# A nanobody against a Sphingomonas PIN domain nuclease

The target is a PIN domain nuclease from Sphingomonas, part of a toxin-antitoxin system.

Target sequence: MKLLIDTHVAIWWALGNEKLSLQGRALIGDPGNDISVSIATLWEIAVKNALQRSEPIGVSVDTAARLMDEAGFDVLAIERRHLLAIERLPLHHRDPFDRMLVAQAAVDGYRLVTHDRALAAYGDHVLLV

Starting nanobody: QVQLVESGGGLVQPGGRLRLSCAASGFTFSLYLMQWYRQSPGTERELVAAIAVKRDLTDYGDSVKGRFTISRDNAKTTVYLEMNSLKPEDTATYYCSALDGEDSYWGRGTQVTVSS

In silico complex, binder last:
């Protein structure tokens, strides 16, 4: 399967953190699955660090990118087709980073792997872990 | 209860060496990204070094590459920062940080002063 993973899932896998469910670990660890992370994940980290300068998230964009590279994840760019799709997404969820992930997954034929139960409203291509 | 306690700071001459320690407790040490940040008065906190404990993956800020080394002792749940070839611009409060991808924790910091 082609899997797109969200920010929390990507970091939990990279750190080996058991907050990632057994199902999530099985999906990402299966060599038959192609694992990707969106550039929107790195963008989210950058934005949140810039907004919370006195108490940053604790991971830099460069550190996060290196963790994902070490994990062997492909990084998906944002393209015009994704932007067009996000305009048409139902307003089940308001977080622009999560909406981008949903749009990229739908347009490019990925299953979105997420811990966020609110995203399940977008359909069967969302895998809750 | 999560605690991060830094030690090893002090006054040192340019070109000198220091070793900082961060004793960690209250969480599963191996599941965290451990980091050193620093901050001078009037500036933002700057990443100095990071180690993803389980993967033994390290990263460094550009201004300290080749001079500083991060390491850990899993049995003591302690992270170290070896600082060599210290410069006046390394003067700062150094903070230990722990991150699991969702929660972050910070120590109170230890002062490093480099002056001639």
């Amino acid at each position: 399967m082609k899997l797109l993973i969200d920010t929390h899932v990507a970091i939990w896998w990279a750190l080996g953190n058991e907050k990632l469910s057994l199902q999530g670990r099985a999906l990402i660890g299966d060599p038959g699955n192609d694992i990707s992370v969106s550039i929107a994940t790195l963008w989210e980290i950058a934005v949140k660090n810039a907004l919370q300068r006195s108490e940053p998230i604790g991971v830099s964009v460069d550190t996060a990118a290196r963790l994902m590279d070490e994990a062997g994840f492909d990084v998906l760019a944002i393209e015009r087709r994704h932007l067009l799709a996000i305009e048409r997404l139902p307003l089940h969820h308001r977080d622009p980073f999560d909406r981008m992930l949903v749009a990229q997954a739908a347009v490019d034929g990925y299953r979105l792997v997420t811990h966020d139960r609110a995203l399940a409203a977008y359909g069967d291509h969302v895998l809750l872990v | 209860q999560v605690q991060l306690v830094e030690s090893g700071g002090g006054l040192v001459q340019p070109g000198g060496r220091l070793r900082l320690s961060c004793a960690a407790s209250g969480f599963t040490f191996s599941l965290y990204l451990m980091q050193w940040y620093r901050q001078s008065p009037g500036t933002e906190r700057e990443l100095v070094a990071a180690i993803a404990v389980k993967r033994d993956l390290t990263d460094y800020g550009d201004s300290v590459k080749g001079r500083f080394t991060i390491s850990r002792d899993n049995a003591k749940t302690t992270v170290y920062l070896e600082m060599n070839s210290l410069k006046p611009e390394d003067t700062a409060t150094y903070y230990c940080s722990a991150l699991d991808g969702e929660d972050s924790y910070w120590g109170r910091g230890t002062q490093v002063t480099v002056s001639s």

The target site comprises helical residues within T7 to L15 and D62 to A71, together with the loop residues G16, N17, K19 and P56 to S60. Numbering runs sequentially along each chain, without an antibody scheme. All structures and effects were computed, and none was measured by experiment.

## The binding loops

The starting nanobody, the initial lead, could not be placed reliably on the target, so its residues had no contacts to assign. The first variant carried Q35->S/G101->S, in CDR1 and CDR3, and was predicted to underperform it. Its placement was also uncertain, leaving the decline unexplained.

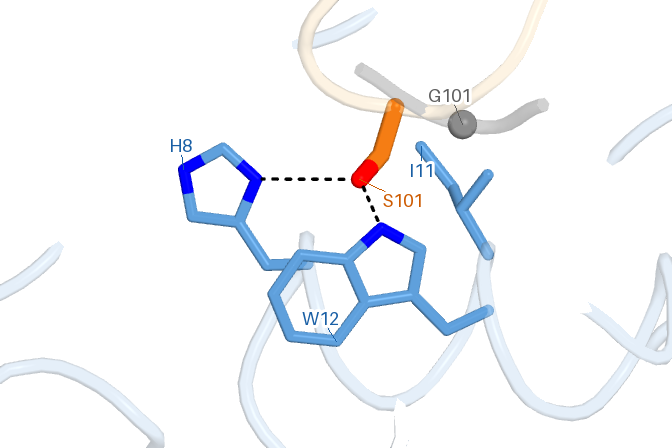
G101->S is shown near target H8, I11 and W12, with the old side chain gray, the new one orange and target residues blue. Here and below, any dashes link polar atoms that lie close in one sampled model; the text goes by what most predictions agree on, which may be fewer bonds.

Y32->F removed a hydroxyl from CDR1. Predicted affinity stayed about level. The binding position remained unresolved, and the starting design stayed the lead.

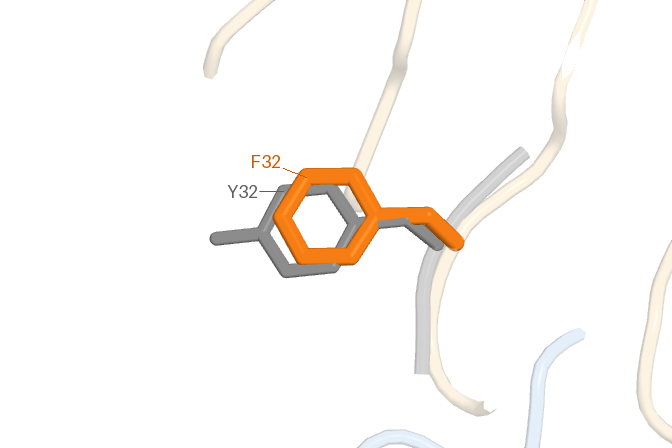
Y32->F is shown, with no target residue close enough to draw.

R55->P/G101->V replaced a CDR2 arginine and the CDR3 glycine with more rigid residues. The pair made modelled binding worse, again with no dependable complex to interpret.

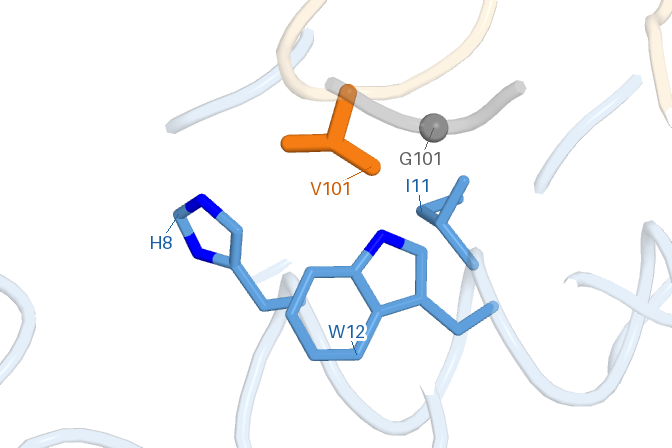
G101->V is shown near target H8, I11 and W12.

When Y32->H/G101->E put polar side chains into CDR1 and CDR3, predicted binding declined. Neither could be assigned a target partner.

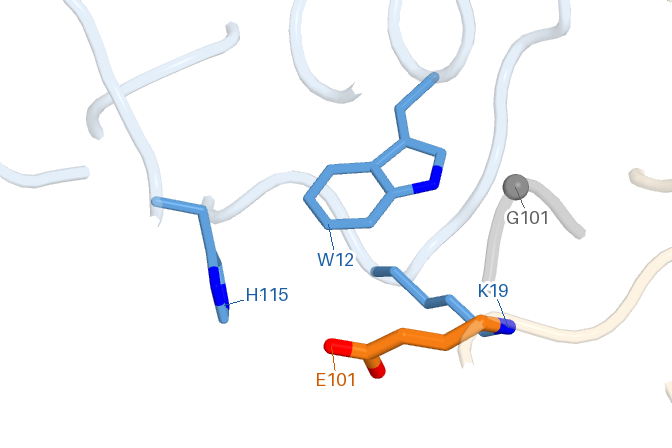
G101->E is shown near target W12, K19 and H115, with the old binder laid onto the new pose.

K54->Y/R55->F exchanged neighbouring positive charges in CDR2 for aromatic rings. This variant was computed to underperform the starting design, and its position was no more certain.

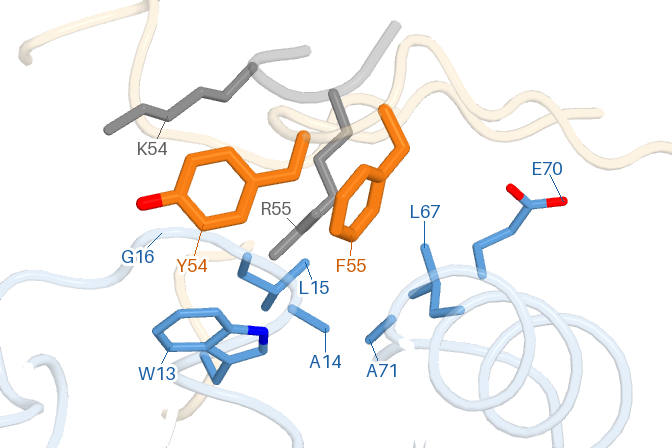
K54->Y/R55->F is shown near target W13 to G16, L67, E70 and A71.

## CDR3 and the flanking loops

L99->W enlarged a CDR3 leucine that likewise had no assignable contacts. With it in place, the target was predicted to be engaged better, and the variant became the current lead. The complex was now well defined: W99 lay against target I11, I57, G58 and V59 and hydrogen-bonded to the I57 backbone. The broad indole probably anchored the binder by bridging helix and loop.

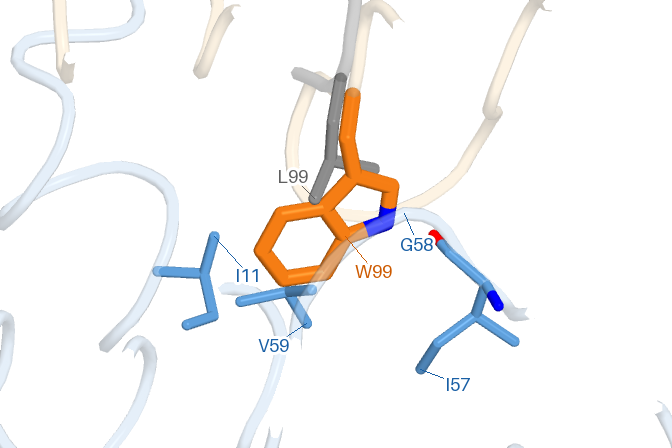
L99->W is shown with target I11, I57, G58 and V59.

L57->K/W99->Y altered that tryptophan and the binder's L57, which rested against target L67 and E70. The variant fell far below the current lead in predicted binding, and its placement became unreliable. A smaller ring, a charge on a partly hydrophobic patch, or both could have been responsible.

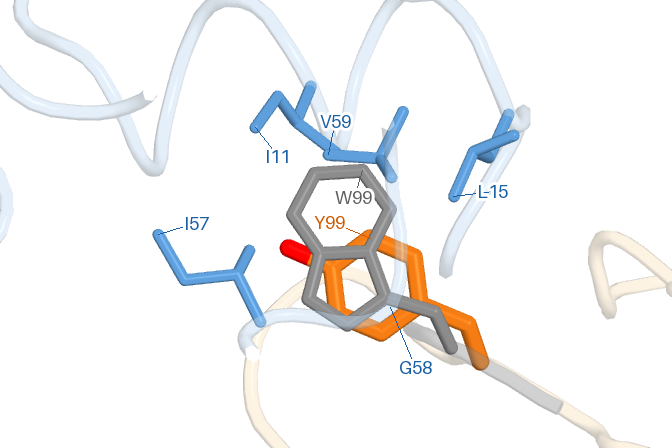
W99->Y is shown near target I11, L15, I57, G58 and V59.

L33->R/G101->M changed a CDR1 leucine touching target V59 and T63, and a glycine that only grazed target H8, I11, W12 and L15. Predicted affinity dropped sharply. No trustworthy arrangement remained; burying arginine may have been costly, but its effect could not be separated from methionine's.

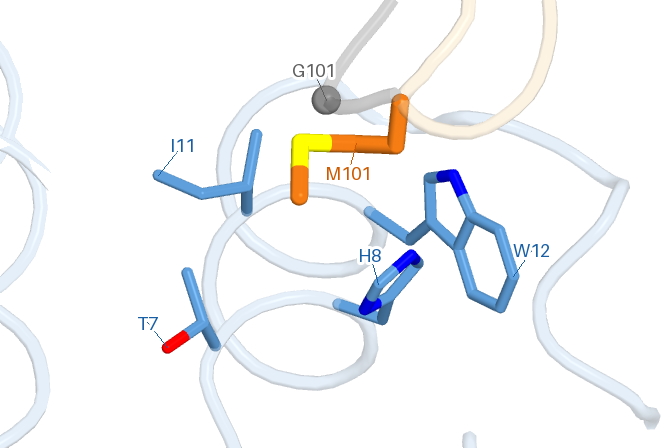
G101->M is shown near target T7, H8, I11 and W12.

## CDR2 and the target's first helix

Next came K54->W/D100->E. The binder's K54 touched target G16 and hydrogen-bonded to its backbone, while D100 formed a salt bridge with target K19 and backbone hydrogen bonds to W12 and N17. The pair made modelled binding worse.

W54 contacted target A14 to G16 and bonded to the L15 backbone, and E100 kept the K19 and N17 links but lost W12. Binder L31 also left target N17, and binder R55 lost its bond to W13. The larger residues may have disturbed the fit around the helix end.

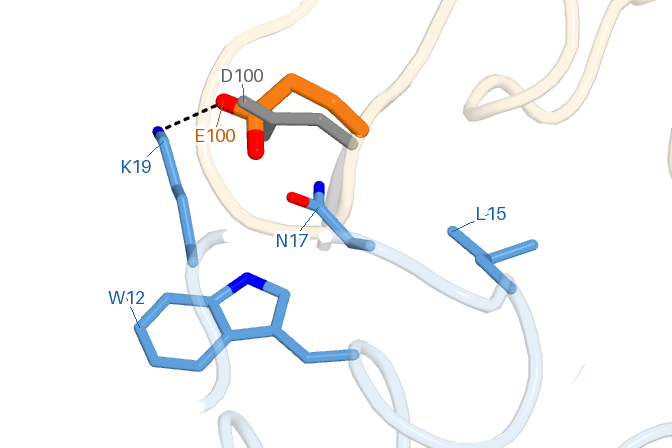
D100->E is shown with target W12, L15, N17 and K19.

In the current lead, binder R55 hydrogen-bonded to the backbone of target W13 and A14. When R55->V was introduced, predicted binding improved, and the substitution was carried forward. V55 nestled against target A14, E70 and A71. Binder K54 gained contact with target A14 and L15 while losing its G16 bond, and binder L31 shifted from N17 to G16.

A compact nonpolar group seemed to suit this alanine-lined spot better than arginine. Proline and phenylalanine had been tried only in pairs, before W99, so they offered no clean comparison.

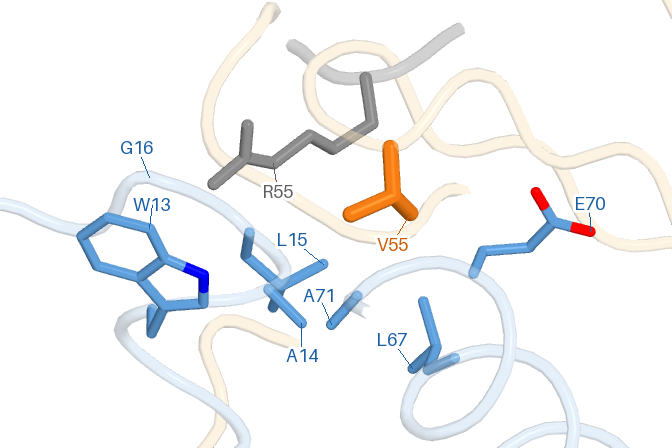
R55->V is shown with target W13 to G16, L67, E70 and A71.

V53->N/G101->I changed a CDR2 valine with no consistent target contact and the glycine that skimmed the first helix. The variant was computed to outperform the current lead and replaced it. N53 still had no steady partner, whereas I101 sat against target T7, H8, I11 and W12. Binder E102 reached target H8, L31 returned from G16 to N17, L33 lost V59, and D100 exchanged its backbone bond to N17 for a side-chain bond.

Filling the space beside the helix was the likelier benefit, although neither substitution was isolated. Earlier replacements of G101 had come with different partners and in different backgrounds.

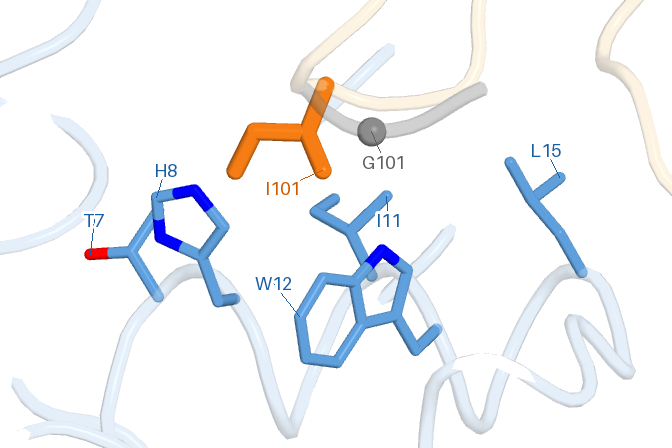
G101->I is shown with target T7, H8, I11, W12 and L15.

## The edges of the interface

S104->V altered a CDR3 serine that brushed target I57 and G58. The target was predicted to be engaged about as well as before, and the lead was unchanged. Valine made equally slight contact, so its hydrophobic surface probably went unused. Elsewhere, the backbones of binder L31 and D100 gained bonds to target N17 and W12 respectively, while binder K54 lost its packing with W13 and E102 left H8.

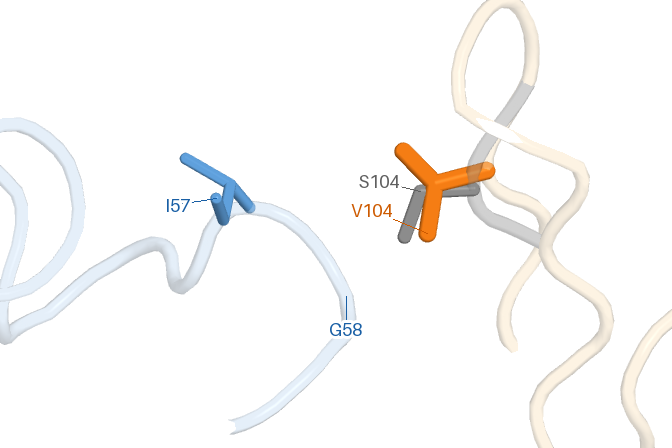
S104->V is shown with target I57 and G58.

K54->H replaced a lysine that now lay along target W13 to G16 and bonded to the W13 backbone. The variant matched the current lead in predicted binding and was not kept. H54 retained target A14 to G16 but lost W13, and the binder's L31 backbone bonded to N17. Lysine's particular bond appeared dispensable.

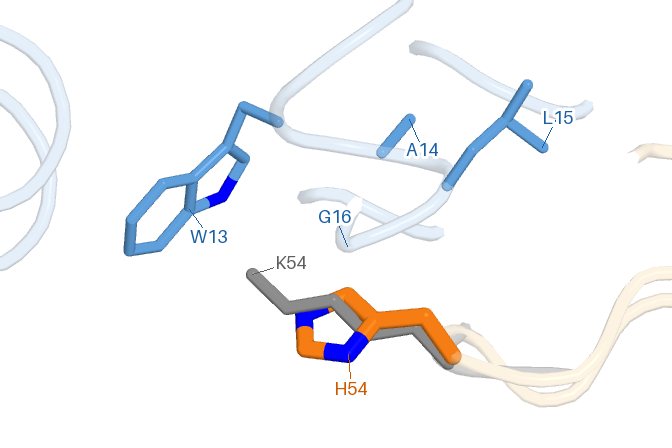
K54->H is shown with target W13, A14, L15 and G16.

S104->Q put a longer polar side chain in place of the serine near target I57 and G58. Predicted affinity was essentially flat, so serine stayed. Q104 touched target G58 and bonded to its backbone, with the same shifts elsewhere as for valine. A hydrogen bond at the rim may only repay the cost of displacing water.

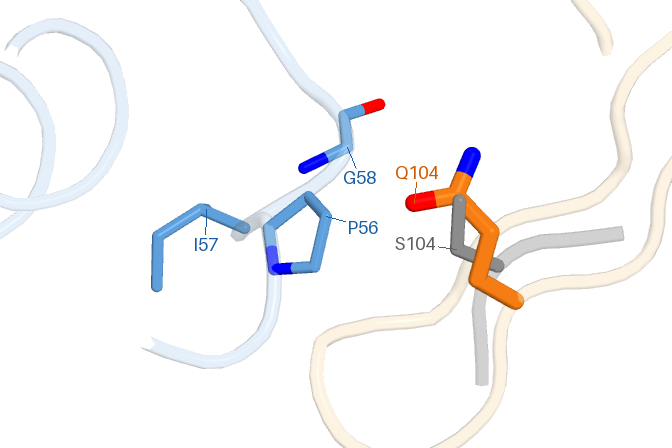
S104->Q is shown with target P56, I57 and G58.

## CDR1 and CDR3 beside the target loops

The binder's Q35 hydrogen-bonded to the backbone of target G58. Q35->Y made modelled binding far worse, and the nanobody could no longer be placed with confidence. Tyrosine probably could not reproduce that bond and may have crowded the loop. The earlier serine variant, though confounded by a second substitution, was also consistent with a preference for glutamine.

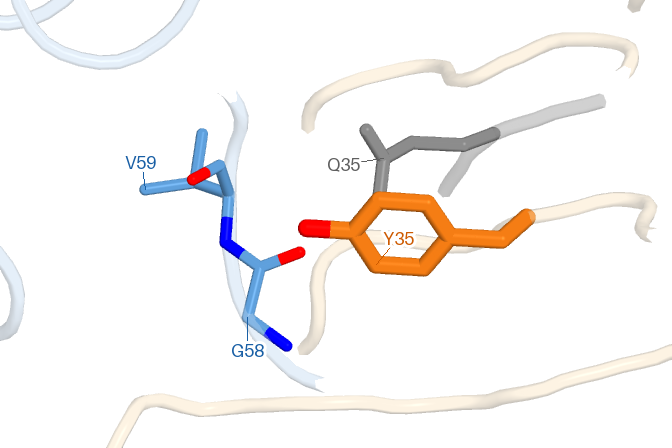
Q35->Y is shown near target G58 and V59.

When I101->V shortened the binder side chain resting on target T7, H8, I11 and W12, predicted binding held steady, and isoleucine was retained. V101 lost T7 but kept the rest, while the binder's L31 and D100 backbones bonded to target N17 and W12. Reaching T7 therefore seemed optional.

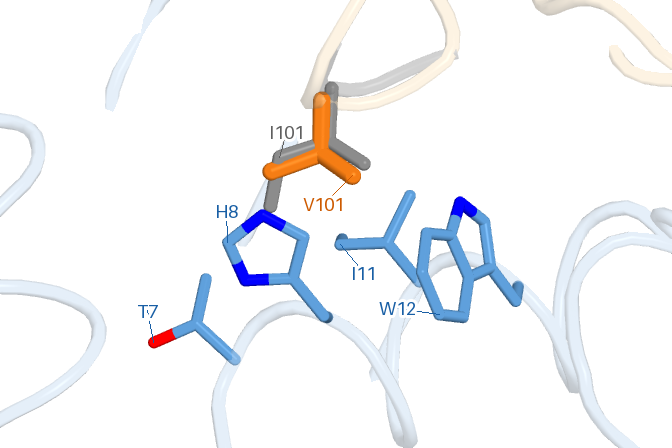
I101->V is shown with target T7, H8, I11 and W12.

L31->G/S104->N removed a CDR1 side chain touching target N17 and changed the serine beside target I57 and G58. The variant was predicted to outperform the current lead and took its place. The G31 backbone bonded to target N17, and N104 bonded to the backbone of target P56. Binder W99 gained contact with L15, and the D100 backbone bonded to W12.

The N17 and W12 bonds had also appeared in neutral variants, so they were unlikely to explain the gain alone. The P56 bond or closer seating of W99 may have helped, but neither substitution could be credited separately.

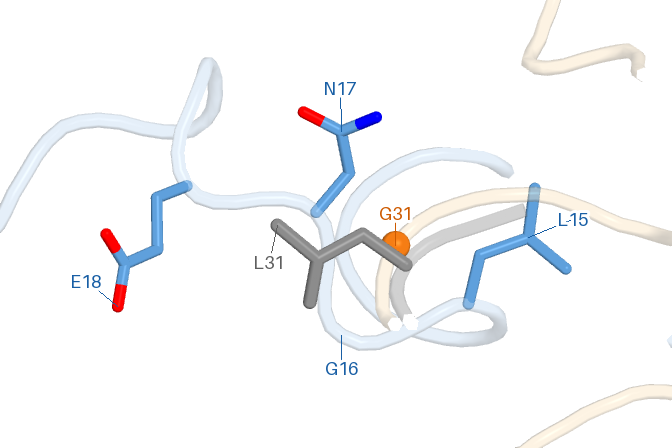
L31->G is shown with target L15, G16, N17 and E18.

G31->Q/I101->T added a side chain to the glycine bonded to target N17 and made the residue against target T7, H8, I11 and W12 smaller and more polar. The target was predicted to be engaged about equally well, so the lead stood. Q31 kept the N17 bond, touched target G16 to E18 and bonded to the E18 backbone. T101 lost T7, and binder W99 lost L15, so gains and losses may have cancelled.

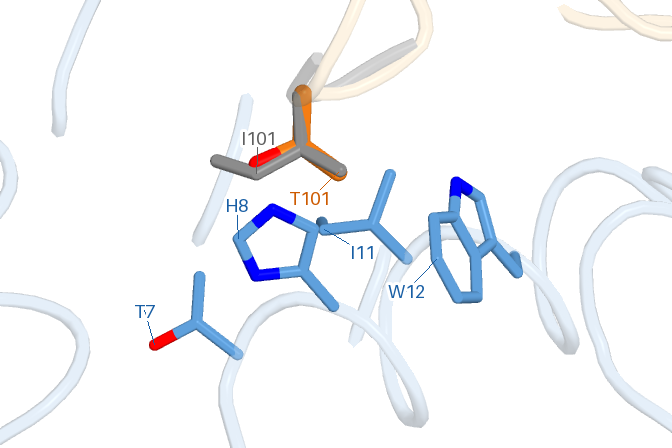
I101->T is shown with target T7, H8, I11 and W12.

## The whole interface

The best design carried L31->G/V53->N/R55->V/L99->W/G101->I/S104->N. It had a confidently modelled interface and was predicted to bind far better than the start.

Final nanobody: QVQLVESGGGLVQPGGRLRLSCAASGFTFSGYLMQWYRQSPGTERELVAAIANKVDLTDYGDSVKGRFTISRDNAKTTVYLEMNSLKPEDTATYYCSAWDIEDNYWGRGTQVTVSS

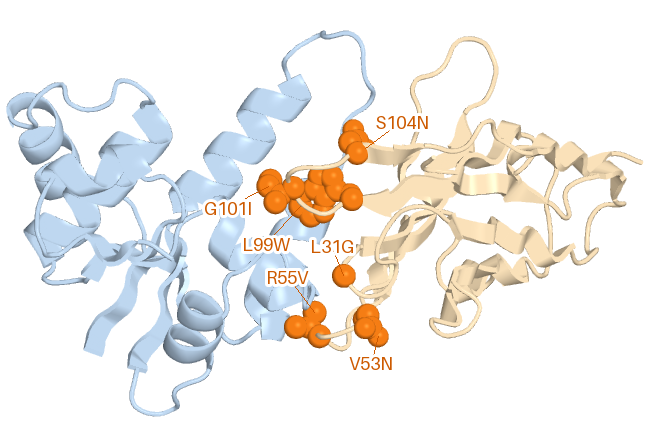
The final complex is shown with the target pale blue, the binder pale orange and side chains that differ from the start as orange spheres.

The predictions favored a hydrophobic centre: tryptophan at binder position 99 against target I11, L15, G58 and V59, and a compact nonpolar residue at 55 against target A14, E70 and A71. Position 101 suited a branched side chain over target H8, I11 and W12, with valine serving as well as isoleucine. The binder's L33 and L57 remained against target L67.

Around that centre, the models favored keeping binder Q35 for the target's G58 backbone. Binder D100, E102 and D103 paired with target K19, and binder D59 with target R66, although these salt bridges were never tested by removal. Binder positions 31, 54 and 104 were more tolerant, with the glycine 31 and asparagine 104 pairing preferred.

The clearest thing to avoid was tyrosine at binder position 35. Paired substitutions also cautioned against positive charges at 33 or 57, a smaller ring at 99, and enlarging 54 and 100 together. Extra hydrogen bonds at the rim did not by themselves guarantee stronger predicted binding.